The starting design was a 65-residue helical minibinder, modelled against a DUF402 domain-containing protein from Kurthia. It lay with its third helix across the target, while its first helix met an aromatic patch alongside.

Target sequence: MKLPPGITGFFDGSASFQMVDSKKFRSICYEVSMHPAIKLLTIQEATYPVNYMCAKFVFYNEPIQVVMNAYYPLFTTTVIAEDGHFVFCDLPEEFCLFEQHYQCITVEDLERMIEEHYLEQLSEVEREQVAFWKPERLGEVIFNAWD

Starting design: SPYEIFDRYKNYSREQLLEEIAETKVLLAAAEAIAEADPGDFEATADIFEYEIALRVFYRLLREV

In silico complex, binder last:
């Protein structure tokens, strides 16, 4: 799996970028929350310093969140660890509506350790950010707070 | 900003960083409780966002010490 250019949210100034439609994402969040086990708490837009949209839910009395990259329609479900990093989770069946509109990245792919061949399509500014923040897993590059 | 947090705390000792982490976790838990009870509380939601970012930076710094 190679990371596409601009996925980090850093652009070299010559790149054209389009953000994923946040109104559609919000609408899907409300629809999913109609399930009796799911309560929607908040929807956070992709704003400085993060490169992702985030919907926080309570699911069977436990916190869970859906994160989606702001520039590529790639998402996953997470729980926040004590250190503020994401613990990536398999998509619960009750959240499957997201998969009808967006691509779910597997836990296996998100947990891959950083290797150069994953980064070769990234711009120089993006690789500089990787060098500075030293993420350990691909998921930390795809969903980051560097900006 | 995450860079400003990094720069401000980069010279903290491990013990000082752990103290900041512990304090931030308490504040985060309080903000999360408010937001769960009232999802429309804009201040609590903004606080959660800020504290989560700060924790990521603190743990990044902890790897250096």

Every verdict on binding here came from a computed interface, and the structures were likewise predicted rather than measured.

The binder's P2, Y3 and F6 gathered around the target's W133, with Y3 and F6 also covering F132. Along helix 3, the binder's F49 and I53 sat on the target's loop around P49, R56 reached G84, and R60 and R63 hydrogen-bonded to the target's backbone around W133. Salt bridges ran from the binder's K25, E52, R63 and E64 to the target's E82, K56, E136 and K134, respectively.

Round 1 tried K25R+T45Q+F49R+Y59R. The binder's K25 and Y59 had touched the target's E82, F49 had covered Q44 and Y48 through V50, and T45 had no steady partner. Predicted binding went sharply down. The binder shifted, leaving R49 against the target's Y48, R25 and R59 only grazing D83, and Q45 free. Losing two aromatic side chains may have unseated helix 3.

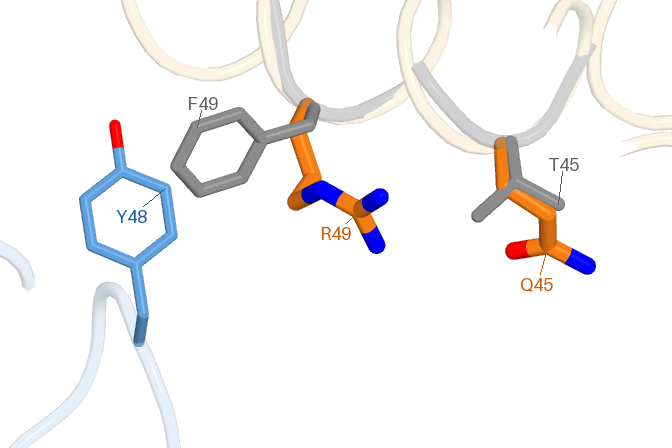
F49R and T45Q near the target's Y48, with old side chains in gray, new ones in orange and target residues in blue. Throughout, dashed lines are the polar contacts of just the one model drawn; the description keeps to bonds found in a majority of the models.

Round 2 altered the binder by P2I alone, replacing the proline nestled against the target's P49, W133 and W146. Its modelled grip was greatly loosened, and no reliable placement emerged. Isoleucine is also nonpolar, so the site probably depended on proline's compact ring or its ability to start a helix.

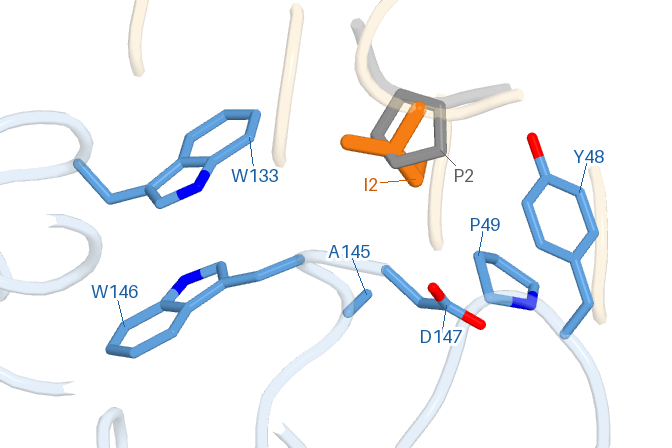
P2I beside the target's P49, W133 and W146.

Round 3 made E36L+Y59E+R60Q. The binder's E36 had no regular contact, Y59 lay on the target's E82 and D83, and R60 bonded to the backbone of F132 and W133. The variant was predicted to grip far more loosely than the best design so far, and could not be placed with confidence. A glutamate facing acidic residues would invite repulsion, and glutamine may have been too short to replace arginine.

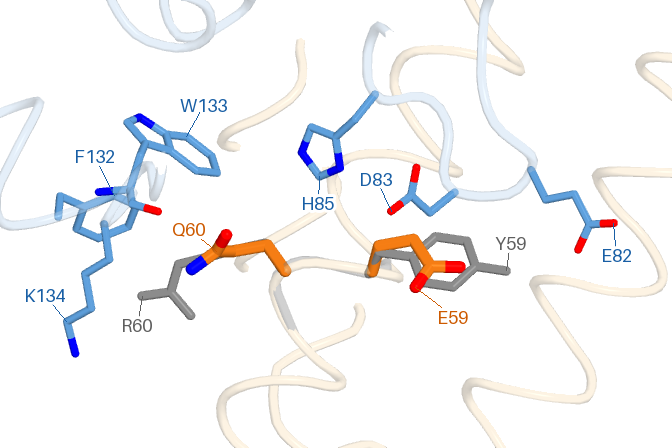
R60Q and Y59E with the target's E82, D83, F132 and W133.

Round 4 tested K25F, removing the helix 2 lysine that paired with the target's E82. The computed outcome was a large loss, with no dependable binding pose. A phenyl ring cannot complement a carboxylate, which suggested that this spot favored lysine's flexible, charged side chain.

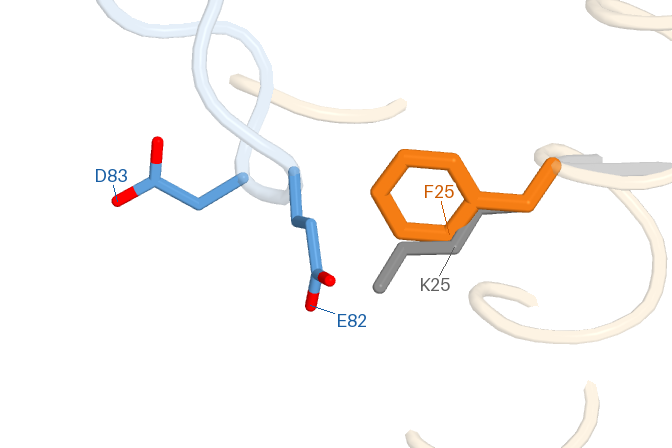
K25F next to the target's E82 and D83.

Round 5 was E52A, at a glutamate that formed a salt bridge with the target's K56 and leaned on I80. By prediction, this variant bound much less tightly. Alanine kept neither contact, and the binder moved enough for its P2 to leave the target's P49 and W146. The glutamate apparently helped position the whole binder, through its charge, its packing or both.

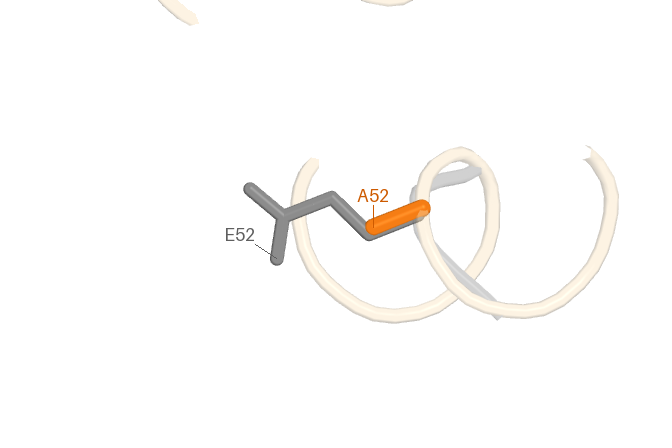
E52A on the binder, with no target residue near enough to draw.

Round 6 combined P2R+K25R+E52R+L55N. The binder's P2 had sat by the target's W133, K25 and E52 had held their salt bridges, and L55 had brushed D83 and G84. The predicted hold was far weaker, and the model found no convincing arrangement. Arginine at binder position 52 would face the target's positive K56, one plausible problem among several.

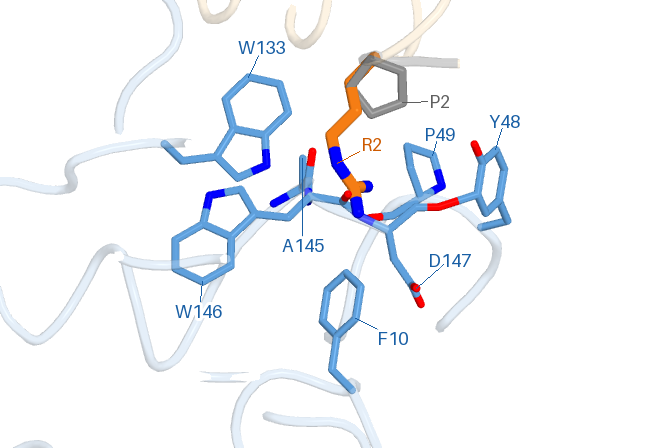
P2R near the target's P49, W133 and D147.

Round 7 brought P2S+K25A+R63K. Besides the proline by the target's W133 and the lysine by E82, this changed an arginine that engaged E136 and the backbone of W133 and K134. Computed binding fell steeply. In a shifted pose, S2 touched the target's W133 and hydrogen-bonded to D147, A25 reached nothing, and K63 kept only the K134 backbone bond. The binder's Y3 and F6 also came off W133, so thinner coverage of that ring may have contributed.

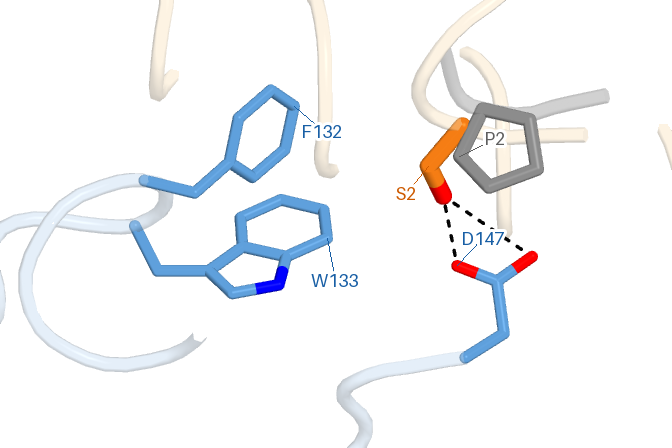
P2S with the target's F132, W133 and D147.

Round 8 altered the binder by F6Q+E36R+T45Y+L55V. Only F6 had been firmly engaged, on the target's F132 and W133, while L55 had skimmed D83 and G84. The modelled grip loosened greatly, leaving no trustworthy pose. Trading ring-on-ring packing for a polar amide was a likely cost, though it was not tested separately.

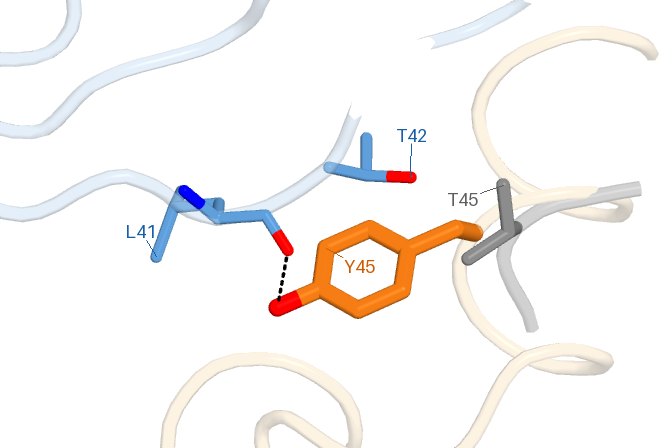
T45Y near the target's L41 and T42.

Round 9 made Y3P+F49A+E52K. The binder's Y3 had packed against the target's F132 and W133 and bonded to Q129, F49 had covered the P49 loop, and E52 had paired with K56. The variant was expected to grip far more loosely, and its placement was uncertain. It had shed two rings and pointed a lysine toward a lysine, and any of these changes could have hurt.

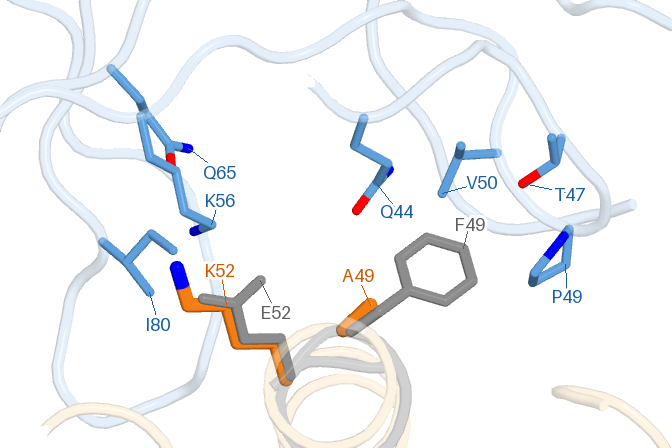
F49A and E52K with the target's Q44, P49, K56 and I80.

Round 10 tried K25I+E52W+E64L, at residues that formed salt bridges with the target's E82, K56 and K134. Against the best design so far, the prediction was a heavy loss, without a credible pose. Greasy side chains were probably poor partners for these charged groups.

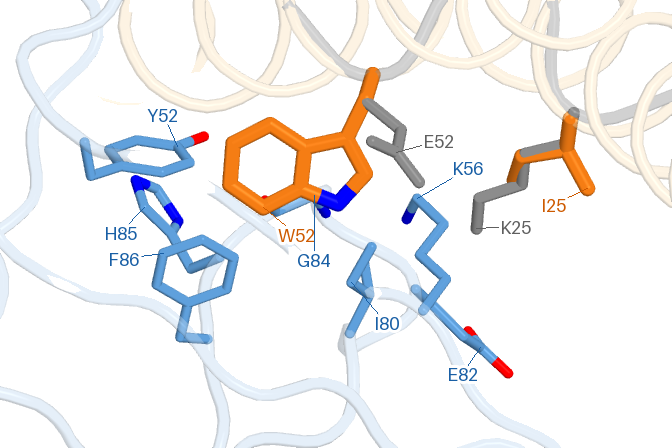
E52W and K25I near the target's K56, I80 and E82.

Round 11 tested E52D+R60Q+E64L, changing the binder's partners for the target's K56, W133 and K134. This variant was modelled as binding much less tightly, and it did not dock reliably. Aspartate kept the charge at binder position 52 but shortened its reach. That may have mattered, as may the loss of charge at the other positions.

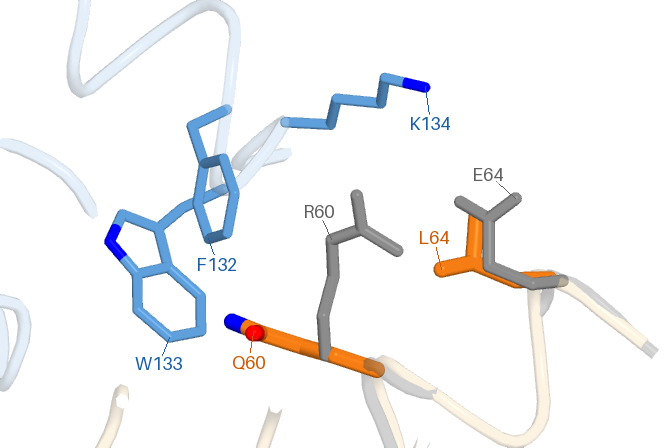
R60Q and E64L beside the target's F132, W133 and K134.

Round 12 combined F6A+I48F+I53Y+L55M. The binder's F6 had rested on the target's F132 and W133, and I53 on P49, while I48 and L55 lay at the fringe, near K56 and D83. The computed hold was far weaker, with no settled pose. Alanine may have left a gap at the aromatic patch, and tyrosine may have crowded the target's P49.

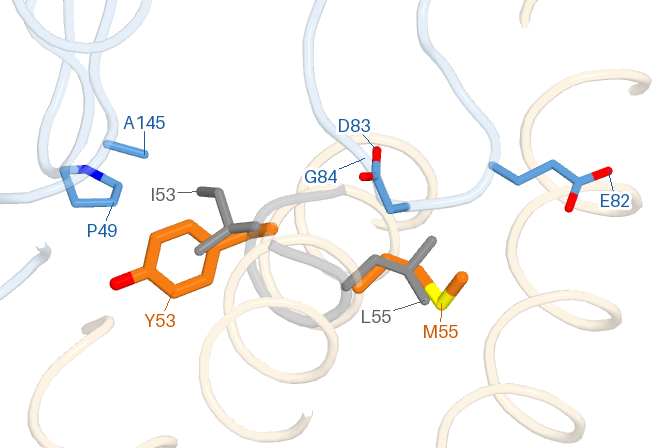
I53Y and L55M with the target's P49, D83, G84 and A145.

Round 13 brought T45Y+F49R+R60K+R63A. The binder's T45 had been unengaged, F49 had lain over the target's P49 loop, and both arginines had bonded to the backbone around W133. Predicted binding went up, and this became the best design so far.

The new Y45 packed against the target's T42 and K56 and made a backbone hydrogen bond to Q44. R49 lay along the target's Q44 and V50 and bonded to the backbone of E45. K60 stayed on W133, without the old arginine's close approach to the like-charged K134, and A63 made no lasting contact. Added anchoring along the target's strand may have outweighed the losses, which included the binder's E52 salt bridge. T45Y and F49R had each appeared in a losing combination, so their value seemed to depend on their company.

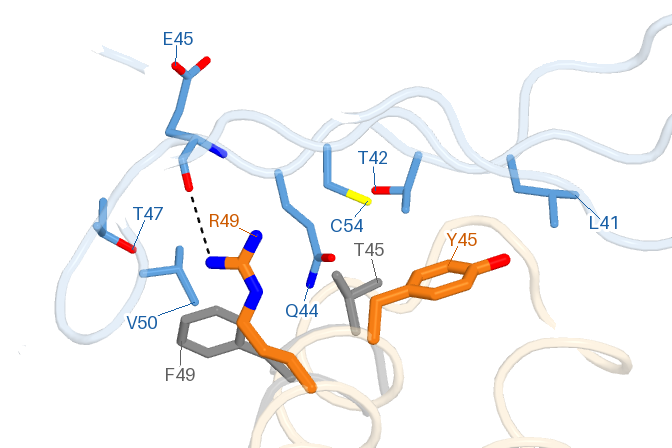
F49R and T45Y with the target's T42, Q44, E45 and V50.

Round 14 altered that new design by P2I+Y3W+R49Y. The binder's P2 and Y3 had both touched the target's W133, and R49 had bonded to the E45 backbone. The predicted grip was greatly loosened, and no pose was well supported. P2I had already been costly alone, so this said little about the other mutations.

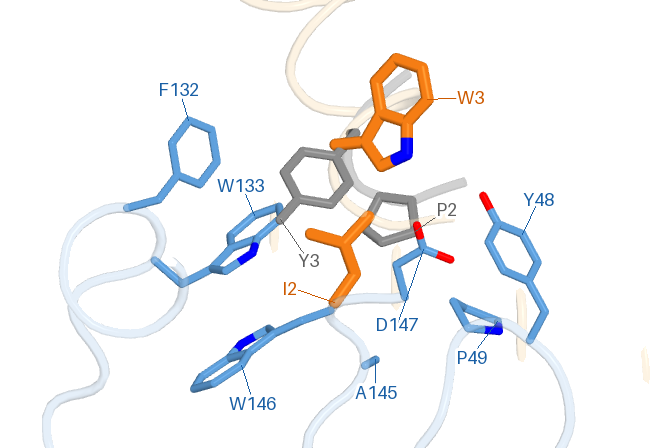
Y3W and P2I near the target's P49, F132, W133 and D147.

Round 15 made S1A+F42E+A46N. The binder's S1 had packed against and hydrogen-bonded to the target's Y48, while F42 and A46 had only grazed T42 and Q44. The variant was predicted to grip more tightly than the best design so far, and replaced it. A1 kept the packing without the hydrogen bond, E42 had no steady partner, and N46 stayed marginal. The contacts did not explain the gain.

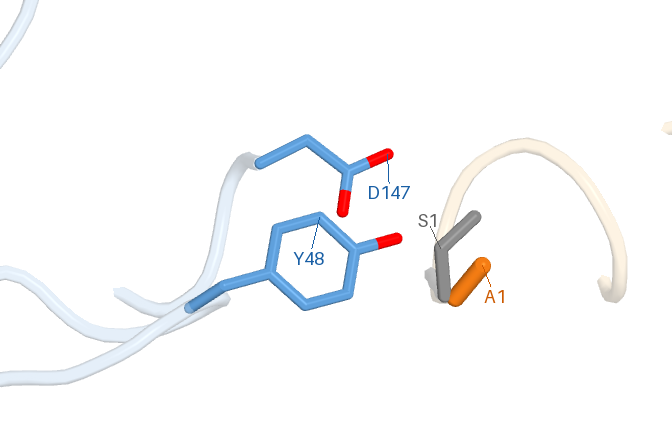
S1A beside the target's Y48 and D147.

Round 16 tested Y45Q, at the tyrosine lying against the target's T42 and K56. The computed outcome was a gain, and the mutation was carried forward. Glutamine kept the T42 packing and the backbone bond to Q44, and added a hydrogen bond to the target's K56. Elsewhere, the binder's P39 met L41, and Y3 lost its Q129 bond and W133 packing but gained a backbone bond to D147. An amide probably suited the lysine's charged tip better than a ring did. The same glutamine had found no partner in round 1, so the surrounding sequence seemed to matter.

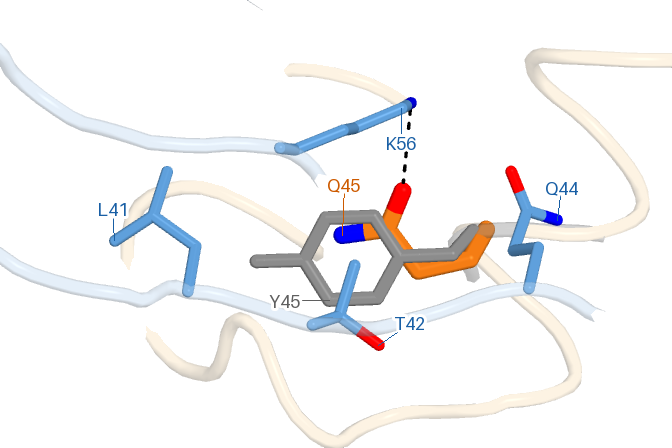
Y45Q with the target's L41, T42, Q44 and K56.

Round 17 tried V26A+E52R+K60R. The binder's V26 had no regular target contact, E52 rested on the target's I80, and K60 held W133. This variant was predicted to bind much less tightly. It took up a different pose, with R52 unengaged and R60 over by the target's F10, Y48 and V50. Since the starting design had accommodated R60, the charge reversal at position 52 was the likelier cause, though it was not isolated.

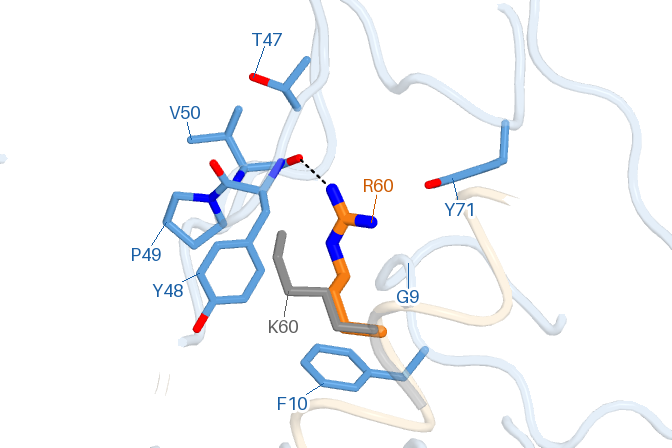
K60R near the target's F10, Y48 and V50.

The best design overall was the one from round 16, carrying S1A+F42E+T45Q+A46N+F49R+R60K+R63A relative to the start. Its modelled interface was confident, and its predicted binding was far better than the starting design's.

Final design: APYEIFDRYKNYSREQLLEEIAETKVLLAAAEAIAEADPGDEEAQNDIREYEIALRVFYKLLAEV

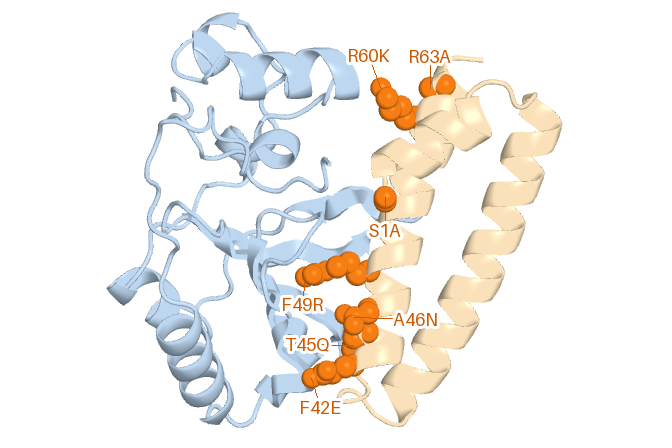
The final complex, with the target in pale blue, the binder in pale orange and the side chains changed from the start as orange spheres.

For this target, the predictions favored rings at the start of the binder: proline at position 2 against the target's P49 and W133, and aromatics at 3 and 6 over F132. They favored lysine at 25 opposite the target's E82, and glutamate at 52 beside I80, even after its salt bridge had gone. Only positions 2, 25 and 52 among these were tested singly.

Along helix 3, the preferred arrangement used long polar side chains: glutamine at 45 for the target's T42 and K56, arginine at 49 for the E45 backbone, arginine at 56 for G84, and lysine at 60 for W133. The binder's I53 and Y59 supplied packing on the target's P49 and D83, while R63 proved dispensable in this setting. The predictions argued against replacing the binder's P2, putting nonpolar residues opposite the target's E82, stripping aromatics from the F132 patch, and shortening or reversing the charge of the binder's E52.